User: Which surface of the target does this nanobody cover? The target is a C-type lysozyme inhibitor domain-containing protein from Dyadobacter.

Target sequence: MTARLLAFELTFCIAASLHGCSKNEPAVMCTEEFRSVTLLVPGDSLTTAYTVRLSNSDTIRYSQRWGLGGNHYIVLDDSYQPKLSGGVDNFRFIGTRAGQVVVSEDYVIKADQCHIEKISGKTEL

Starting nanobody: QLQLVESGGGLVQAGGSMRLSCAASRNVEDYIMGWHRQAPGKQRELVAKIFGGIFDLADSVKGRFTISRDNTKNTVYLQMNSLKVEDTAVYYCAALKFDDSANYWGQGTQVTVSS

This is the structural model for those sequences.
Amino acid sequence: MTARLLAFELTFCIAASLHGCSKNEPAVMCTEEFRSVTLLVPGDSLTTAYTVRLSNSDTIRYSQRWGLGGNHYIVLDDSYQPKLSGGVDNFRFIGTRAGQVVVSEDYVIKADQCHIEKISGKTEL
Amino acid sequence: QLQLVESGGGLVQAGGSMRLSCAASRNVEDYIMGWHRQAPGKQRELVAKIFGGIFDLADSVKGRFTISRDNTKNTVYLQMNSLKVEDTAVYYCAALKFDDSANYWGQGTQVTVSS
């Protein structure tokens, strides 16, 4: 009896992060929002745009057709959350017109278990 | 090499409903999946996108359209309710992965909403 109760508590606490097993771990409820970090770039459309994760040179490209309107460009969105998963990193958005870099903007972005979140970086130029 | 095949398009009366399906040739859980449409004389526009259980919709279709997926069938759906004549377009399924220089597109399915 005593050994089974201790094993249950240890097993439950290890699996559920509880000793004493008096608390249930709350379910994490993610919003169904598809969050994006965007940048408004006034003027003519950028001919290319991409984001670089500075720590590992991972390059993220979004077609303009995947944006939902305007001169807003996606810096990073929730499709990247699994790769950033619980972390924070530095990203650089690069935009060109006719082969010239006209936008270079740095961002600090973190991810919790559900979404990305911009810590710093411009929303518009 | 990802292949996408749309189905479910056709003719429907205004106010009606229709469901489009996009069958992928392999697992697409790591892709942003989207529905785009191109009306006559207009540029192709994004209607809806989904990644995992997270989705977004164009303002013009919010409250009327729903995007969903069934990963066991590698299939993405667009449920279209309260259809309007301005929803008439060729609807394309598309897939995008991070760091992919090319989007993948289906052949398109015609949706025609008659008044």

Expert: It covers a largely aromatic patch around target Phe34, Tyr62, Trp66 and Tyr80, bordered by acidic residues. The binder's CDR2 loop lies along target Glu32 to Phe34, CDR3 reaches Ile60 and Tyr62, and both framework and loop residues surround Trp66. All structures here are computed, so every effect on binding is a prediction rather than a measurement.

User: With the starting nanobody as the baseline, would p.Phe51Tyr with p.Phe98Ile tighten or loosen its grip?

Expert: Loosen it, the prediction says. In the baseline, binder Phe51 rests against target Phe34, Ser79 and Pro82, and binder Phe98 against Ile60, Tyr62, Ser79 and Tyr80. The variant cannot be placed reliably, and neither substitution can be singled out.

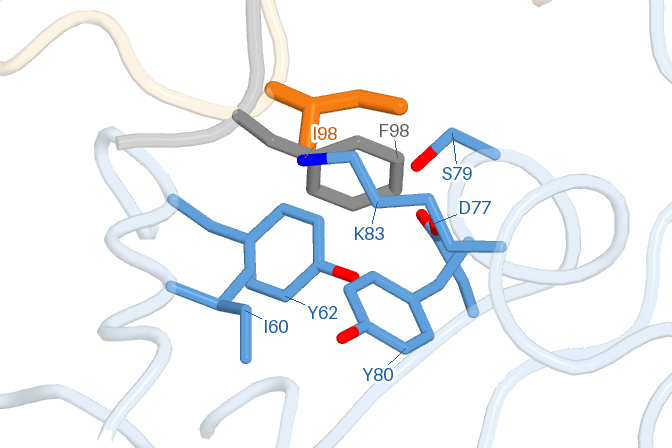
Binder p.Phe98Ile is shown near target Ile60, Tyr62 and Tyr80, with the old side chain gray, the new one orange and target residues blue. Each close-up shows one of several predicted models, with close polar atoms joined by dashes; the text goes by what most predictions agree on, which may be fewer bonds.

User: Does p.Phe98Met with p.Asn103Gln leave binding intact?

Expert: No, it impairs predicted binding. Methionine replaces a rigid ring against target Tyr62 and Tyr80 with a flexible chain, while binder Asn103 only grazes target Ser63 and Trp66. Poorer packing is plausible, but the new contacts are uncertain.

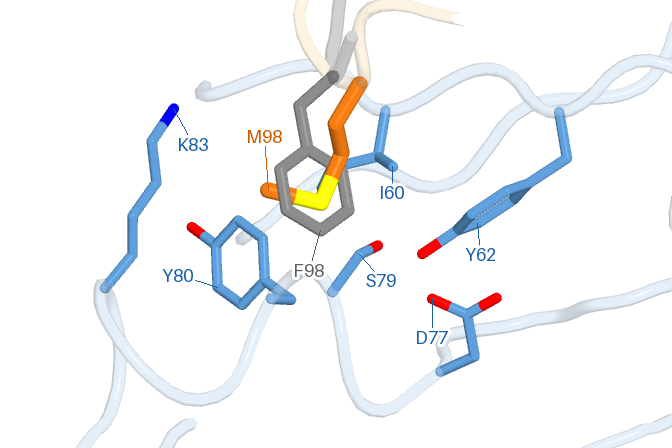
Binder p.Phe98Met is shown with target Ile60, Tyr62 and Tyr80.

User: Does the variant with p.Leu96Lys and p.Asp99Thr hold on more tightly?

Expert: Seemingly not; its modelled grip loosens. Threonine removes a negative charge near target Asp58, but lysine brings a charge where leucine meets target Tyr62 and Trp66. Burying it may outweigh any relief, though no dependable structure confirms that.

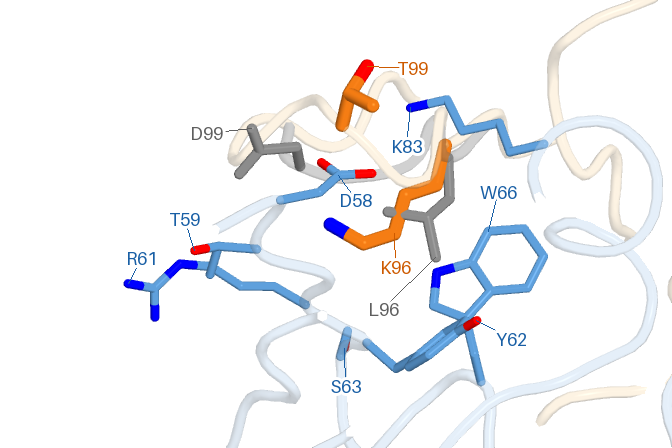
Binder p.Leu96Lys and p.Asp99Thr are overlaid on the baseline pose near target Asp58, Tyr62 and Trp66.

User: Is the variant with p.Asp56Tyr and p.Ala94Thr expected to bind less well than the baseline?

Expert: Yes, weaker binding is predicted. Binder Asp56 touches target Leu68, and binder Ala94 sits against target Trp66. Both replacements are larger and might crowd these spots, although their placement is unresolved.

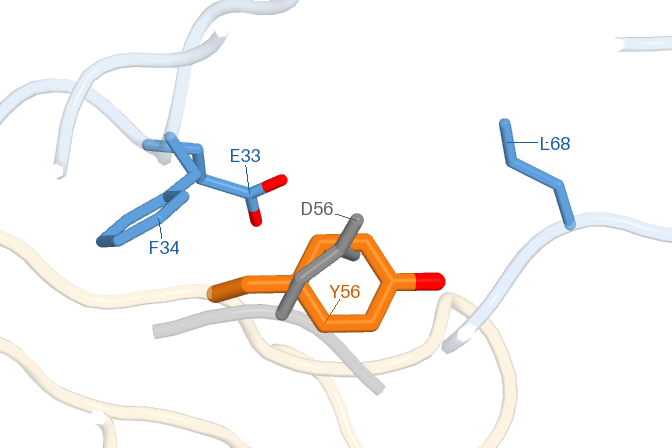
Binder p.Asp56Tyr is shown with target Glu33, Phe34 and Leu68.

User: Classify p.Phe51Lys with p.Leu96Phe as affinity-enhancing, affinity-reducing or neutral.

Expert: Affinity-reducing, by prediction. Lysine puts a charge in place of the ring against target Phe34 and Pro82, while phenylalanine adds bulk beside target Tyr62 and Trp66. Without a trustworthy complex, either could be responsible.

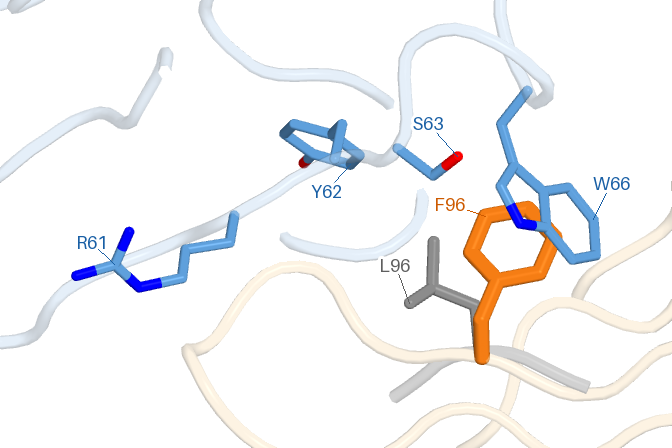
Binder p.Leu96Phe is overlaid on the baseline pose near target Tyr62, Ser63 and Trp66.

User: Explain briefly how p.Phe55Thr with p.Asp99Lys changes binding.

Expert: It erodes predicted binding. Binder Phe55 makes backbone hydrogen bonds with target Glu32 and Phe34, a pairing threonine might disturb. Lysine could in principle attract target Asp58, but no clear arrangement emerges to show it.

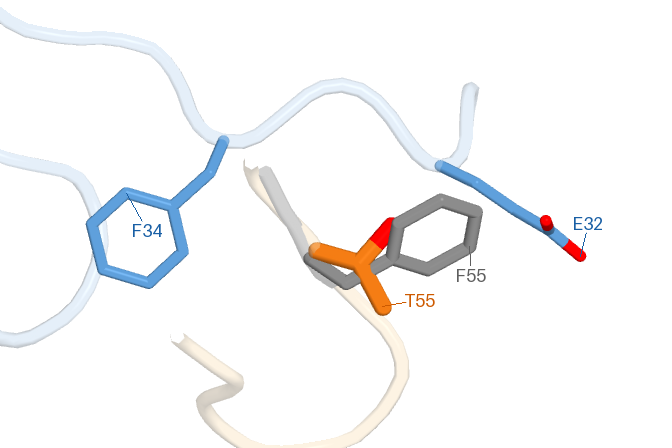
Binder p.Phe55Thr is overlaid on the baseline pose near target Glu32 and Phe34.

User: Would p.Phe51His with p.Ala95Glu tighten or loosen the grip?

Expert: Loosen it, as modelled. Histidine offers target Phe34 and Pro82 a smaller, more polar ring, and glutamate adds charge where alanine just brushes target Trp66. Either might hurt; the variant's own contacts are unknown.

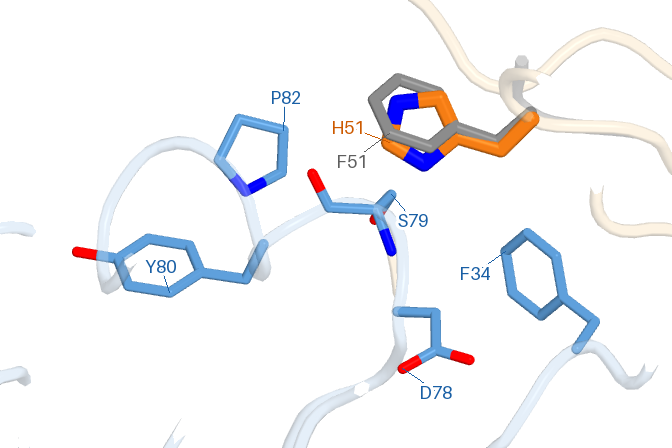
Binder p.Phe51His is overlaid on the baseline pose near target Phe34, Ser79 and Pro82.

User: Does p.Ile50Val with p.Phe55Tyr leave binding intact?

Expert: No, it is expected to impair binding. Binder Ile50 hardly reaches target Phe34, and tyrosine keeps the ring that meets target Glu32. The baseline contacts do not explain why such mild substitutions leave no convincing complex.

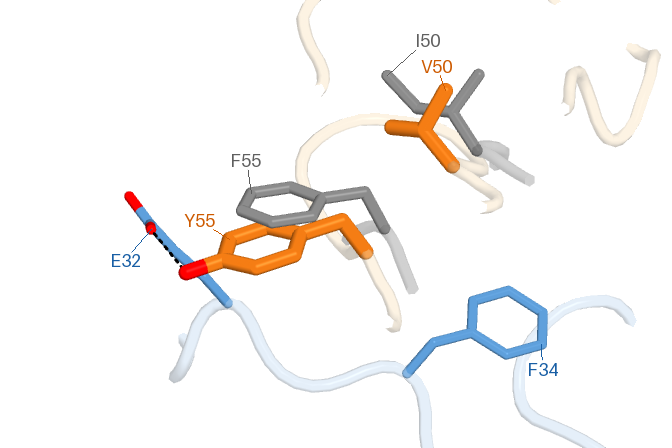
Binder p.Phe55Tyr and p.Ile50Val are shown with target Glu32 and Phe34.

User: Does the variant with p.Ile32Asp and p.Ala95Glu hold on more tightly?

Expert: Seemingly not; its predicted grip loosens. Binder Ile32 lies against target Trp66 and Ser79. Adding carboxylates near that tryptophan and the acidic target Asp77 is probably costly, though the resulting geometry is unclear.

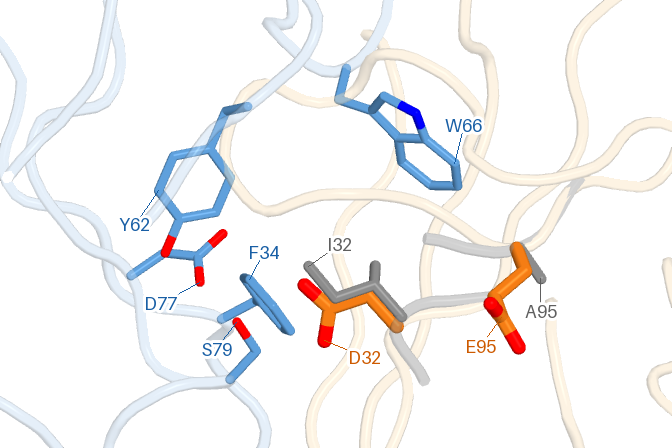
Binder p.Ile32Asp and p.Ala95Glu are overlaid on the baseline pose near target Trp66, Asp77 and Ser79.

User: Would the variant with p.Phe51His and p.Asp99Thr be expected to bind less well than the baseline?

Expert: Yes, weaker binding is predicted, with no settled placement, despite removing the charge near target Asp58. Every variant replacing binder Phe51 so far fares worse, suggesting that target Phe34 and Pro82 prefer its nonpolar ring, although each carries another substitution.

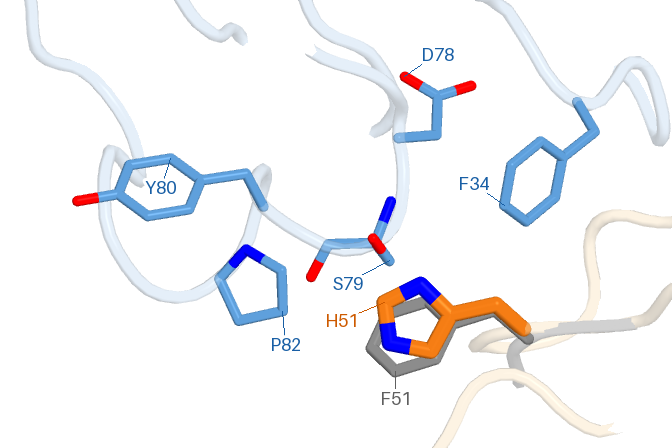
Binder p.Phe51His is superimposed on the baseline pose beside target Phe34, Ser79 and Pro82.

User: How would you classify the effect of p.Ile54Arg with p.Phe98Ile on affinity?

Expert: Strongly affinity-enhancing, by prediction. Binder Arg54 keeps isoleucine's contacts with target Glu33, Phe34 and Asp78, adds Glu32 and His115, and hydrogen-bonds to Gln81 and the Cys114 backbone. A long, positive side chain plausibly suits this acidic rim. Binder Ile98 retains the ring's packing partners, and binder Asp99 no longer sits close to target Asp58. Neither substitution is isolated, and both carry forward as the new baseline.

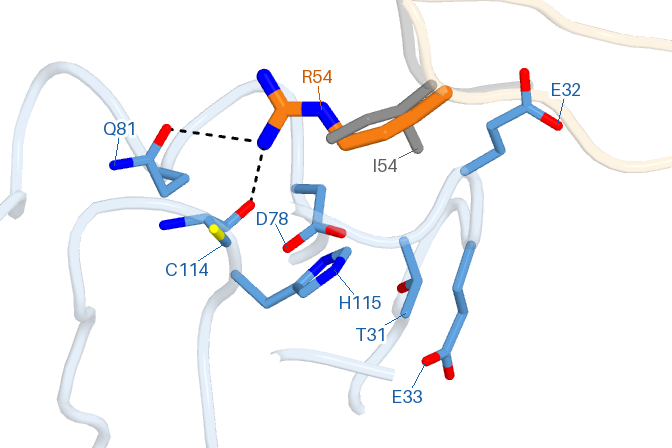
Binder p.Ile54Arg is shown with target Glu32, Glu33, Asp78, Gln81, Cys114 and His115.

User: How does p.Ile32Leu with p.Arg54Thr change binding?

Expert: It leaves predicted binding about as is, so the baseline stays. Binder Thr54 still meets target Glu32 to Phe34 but lacks arginine's hydrogen bonds, and binder Leu32 loses target Ser79. The salt bridge from binder Lys49 to target Asp77 also goes. New contacts may compensate: binder Phe51 reaches target Asp78, and binder Ser101 bonds to the target Arg61 backbone. Arginine thus seems dispensable in this combination.

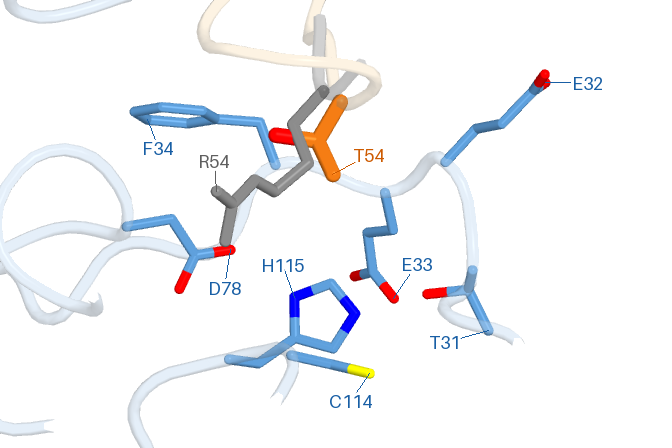
Binder p.Arg54Thr is shown with target Glu32, Glu33 and Phe34.

User: Would p.Leu96Phe with p.Asp99Trp tighten or loosen the grip?

Expert: Tighten it, according to the prediction, and both join the baseline. Binder Phe96 keeps target Tyr62 and Trp66 and adds Ser63. Binder Trp99 exchanges aspartate's salt bridge to target Lys83 for packing against Tyr80 and Lys83. Broader aromatic contact apparently outweighs losing that bridge and the one between binder Lys49 and target Asp77. This also hints that p.Phe51Lys is the liability in the earlier variant containing p.Leu96Phe.

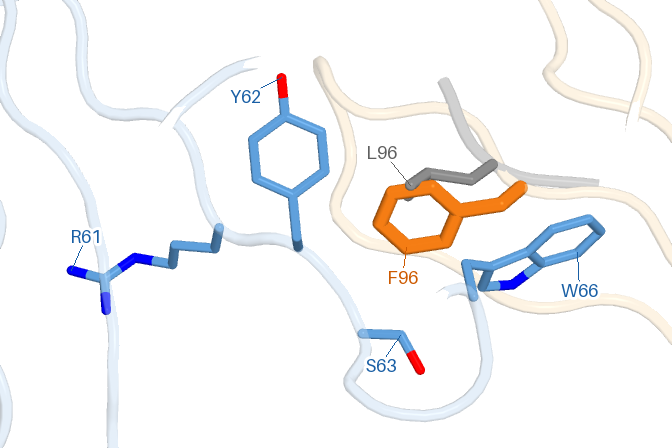
Binder p.Leu96Phe is shown with target Tyr62, Ser63 and Trp66.

User: Does p.Phe51Asn with p.Phe96Trp leave binding intact?

Expert: No, it severely impairs predicted binding. Asparagine removes the ring facing target Phe34 and Pro82, while tryptophan may overfill the space by target Tyr62 and Trp66. There is no reliable structure to separate these explanations.

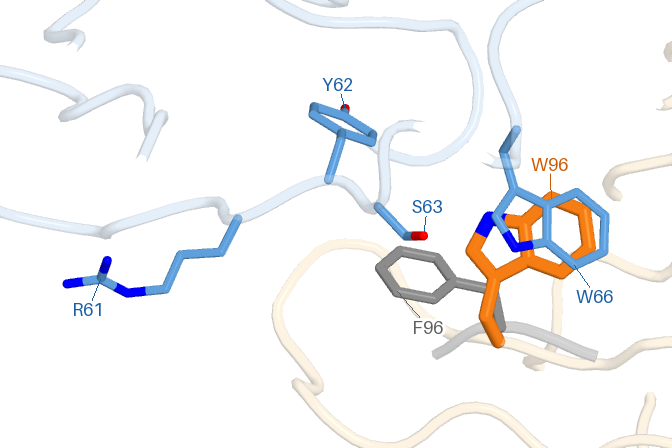
Binder p.Phe96Trp is overlaid on the baseline pose near target Tyr62, Ser63 and Trp66.

User: Does the variant with p.Ile32Tyr and p.Gly53Gln hold on more tightly?

Expert: Seemingly not; its modelled grip loosens sharply. Yet binder Tyr32 keeps isoleucine's partners and adds hydrogen bonds to target Asp77 and Ser79, while binder position 53 still only skims target Glu32. Binder Arg54 trades its bond to target Gln81 for a salt bridge with Asp78, binder Trp99 gains target Ile60, and binder Phe51 loses target Pro82. These contacts do not explain so large a drop; backbone strain from replacing glycine is one possibility.

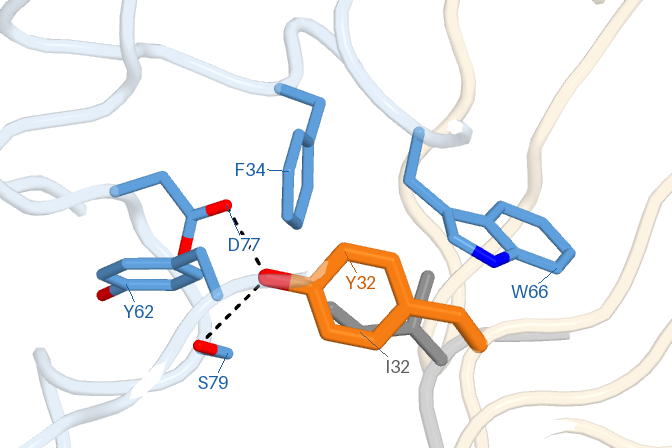
Binder p.Ile32Tyr is shown with target Phe34, Trp66, Asp77 and Ser79.

User: Is the variant with p.Ile32Arg and p.Gly53Arg expected to bind less well than the baseline?

Expert: Yes, far weaker binding is predicted. Arginine brings bulk and charge where isoleucine nestles against target Phe34 and Trp66, and binder Gly53 is again replaced. Either could explain why no credible complex appears.

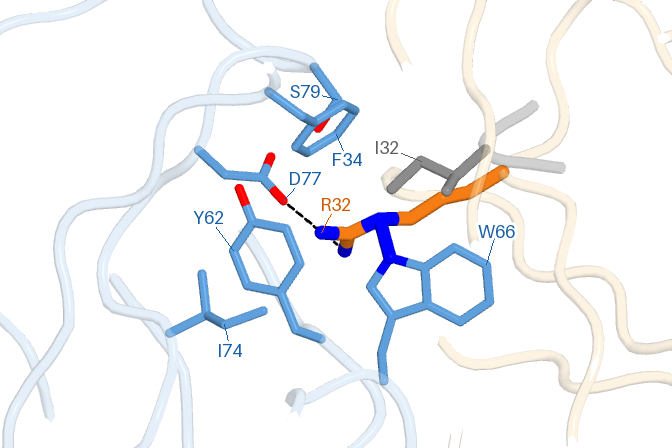
Binder p.Ile32Arg is shown with target Phe34, Trp66 and Asp77.

User: Is p.Phe96Trp with p.Ile98Gln affinity-enhancing, affinity-reducing or neutral?

Expert: Greatly affinity-reducing, as computed. Glutamine puts a polar amide where isoleucine meets target Ile60, Tyr62 and Tyr80, and tryptophan may again be too large beside target Trp66. Both ideas rest on baseline contacts, since the variant's are uncertain.

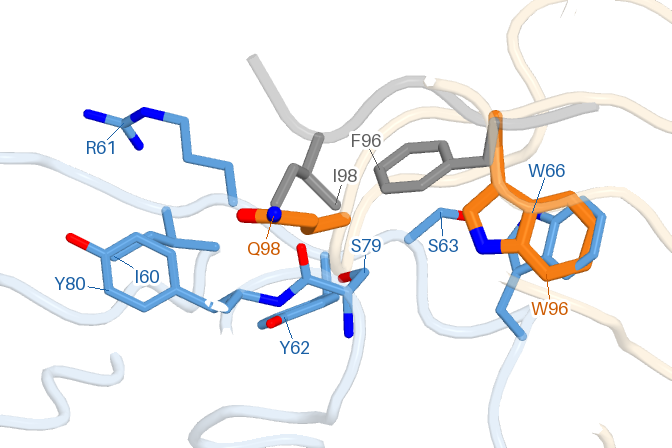
Binder p.Ile98Gln and p.Phe96Trp are overlaid on the baseline pose near target Ile60, Tyr62, Trp66 and Tyr80.

User: Explain briefly how p.Gly34Trp with p.Ser101Gln changes binding.

Expert: It erodes predicted binding heavily. Binder Gly34 makes only glancing contact with target Trp66, but there may be no room there for tryptophan. Glutamine could also disrupt the hydrogen bond from binder Ser101 to the target Arg61 backbone. The new arrangement remains undetermined.

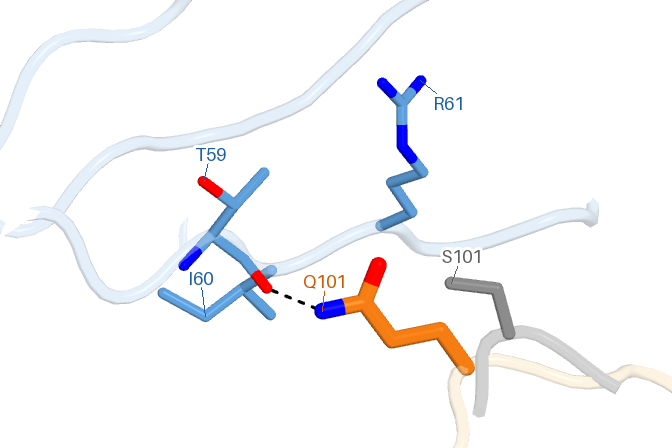
Binder p.Ser101Gln is shown with target Thr59, Ile60 and Arg61.

User: Would p.Arg54Ser with p.Phe55Thr tighten or loosen the grip?

Expert: Loosen it greatly, the prediction says, leaving no well-defined complex. Serine lacks arginine's reach toward target Gln81 and Cys114, and threonine removes the ring against target Glu32. Since a short residue at binder position 54 is tolerated in another variant, suspicion leans toward losing Phe55.

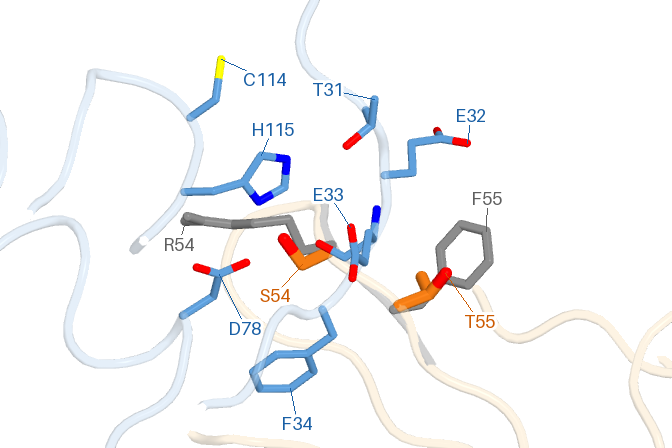
Binder p.Arg54Ser and p.Phe55Thr are overlaid on the baseline pose near target Glu32, Phe34, Asp78 and Cys114.

User: Which design ranks best overall?

Expert: The one carrying p.Ile54Arg, p.Leu96Phe, p.Phe98Ile and p.Asp99Trp, which is predicted to bind far better than the start and has a confidently modelled interface.

Its sequence: QLQLVESGGGLVQAGGSMRLSCAASRNVEDYIMGWHRQAPGKQRELVAKIFGGRFDLADSVKGRFTISRDNTKNTVYLQMNSLKVEDTAVYYCAAFKIWDSANYWGQGTQVTVSS

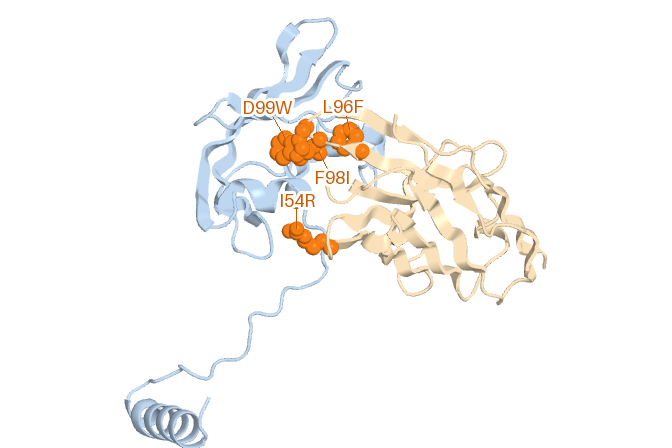
The whole final complex is shown with the target pale blue, the binder pale orange and side chains differing from the start as orange spheres.

User: What does this target want from a binder?

Expert: The predictions favor close, nonpolar cover for its aromatic patch. Binder Ile32, Leu46, Ala94 and Phe96 surround target Trp66, binder Phe51 meets target Phe34 and Pro82, and binder Ile98 and Trp99 extend the cover across target Ile60, Tyr62 and Tyr80.

At the acidic rim, they favor keeping binder Phe55 with its backbone pairing, next to a polar residue at position 54: arginine, or threonine when accompanied by Leu32. Binder His36, Lys49, Ser101 and Asn103 supply hydrogen bonds along the target stretch from Arg61 to Trp66.

They disfavor charge at binder positions 32, 95 and 96, glutamine at 98, tryptophan at 34 or 96, and replacing Phe51, Gly53 or Phe55. Extra hydrogen bonds alone do not ensure better predicted binding. Because the substitutions come in pairs, each single-position preference remains an inference.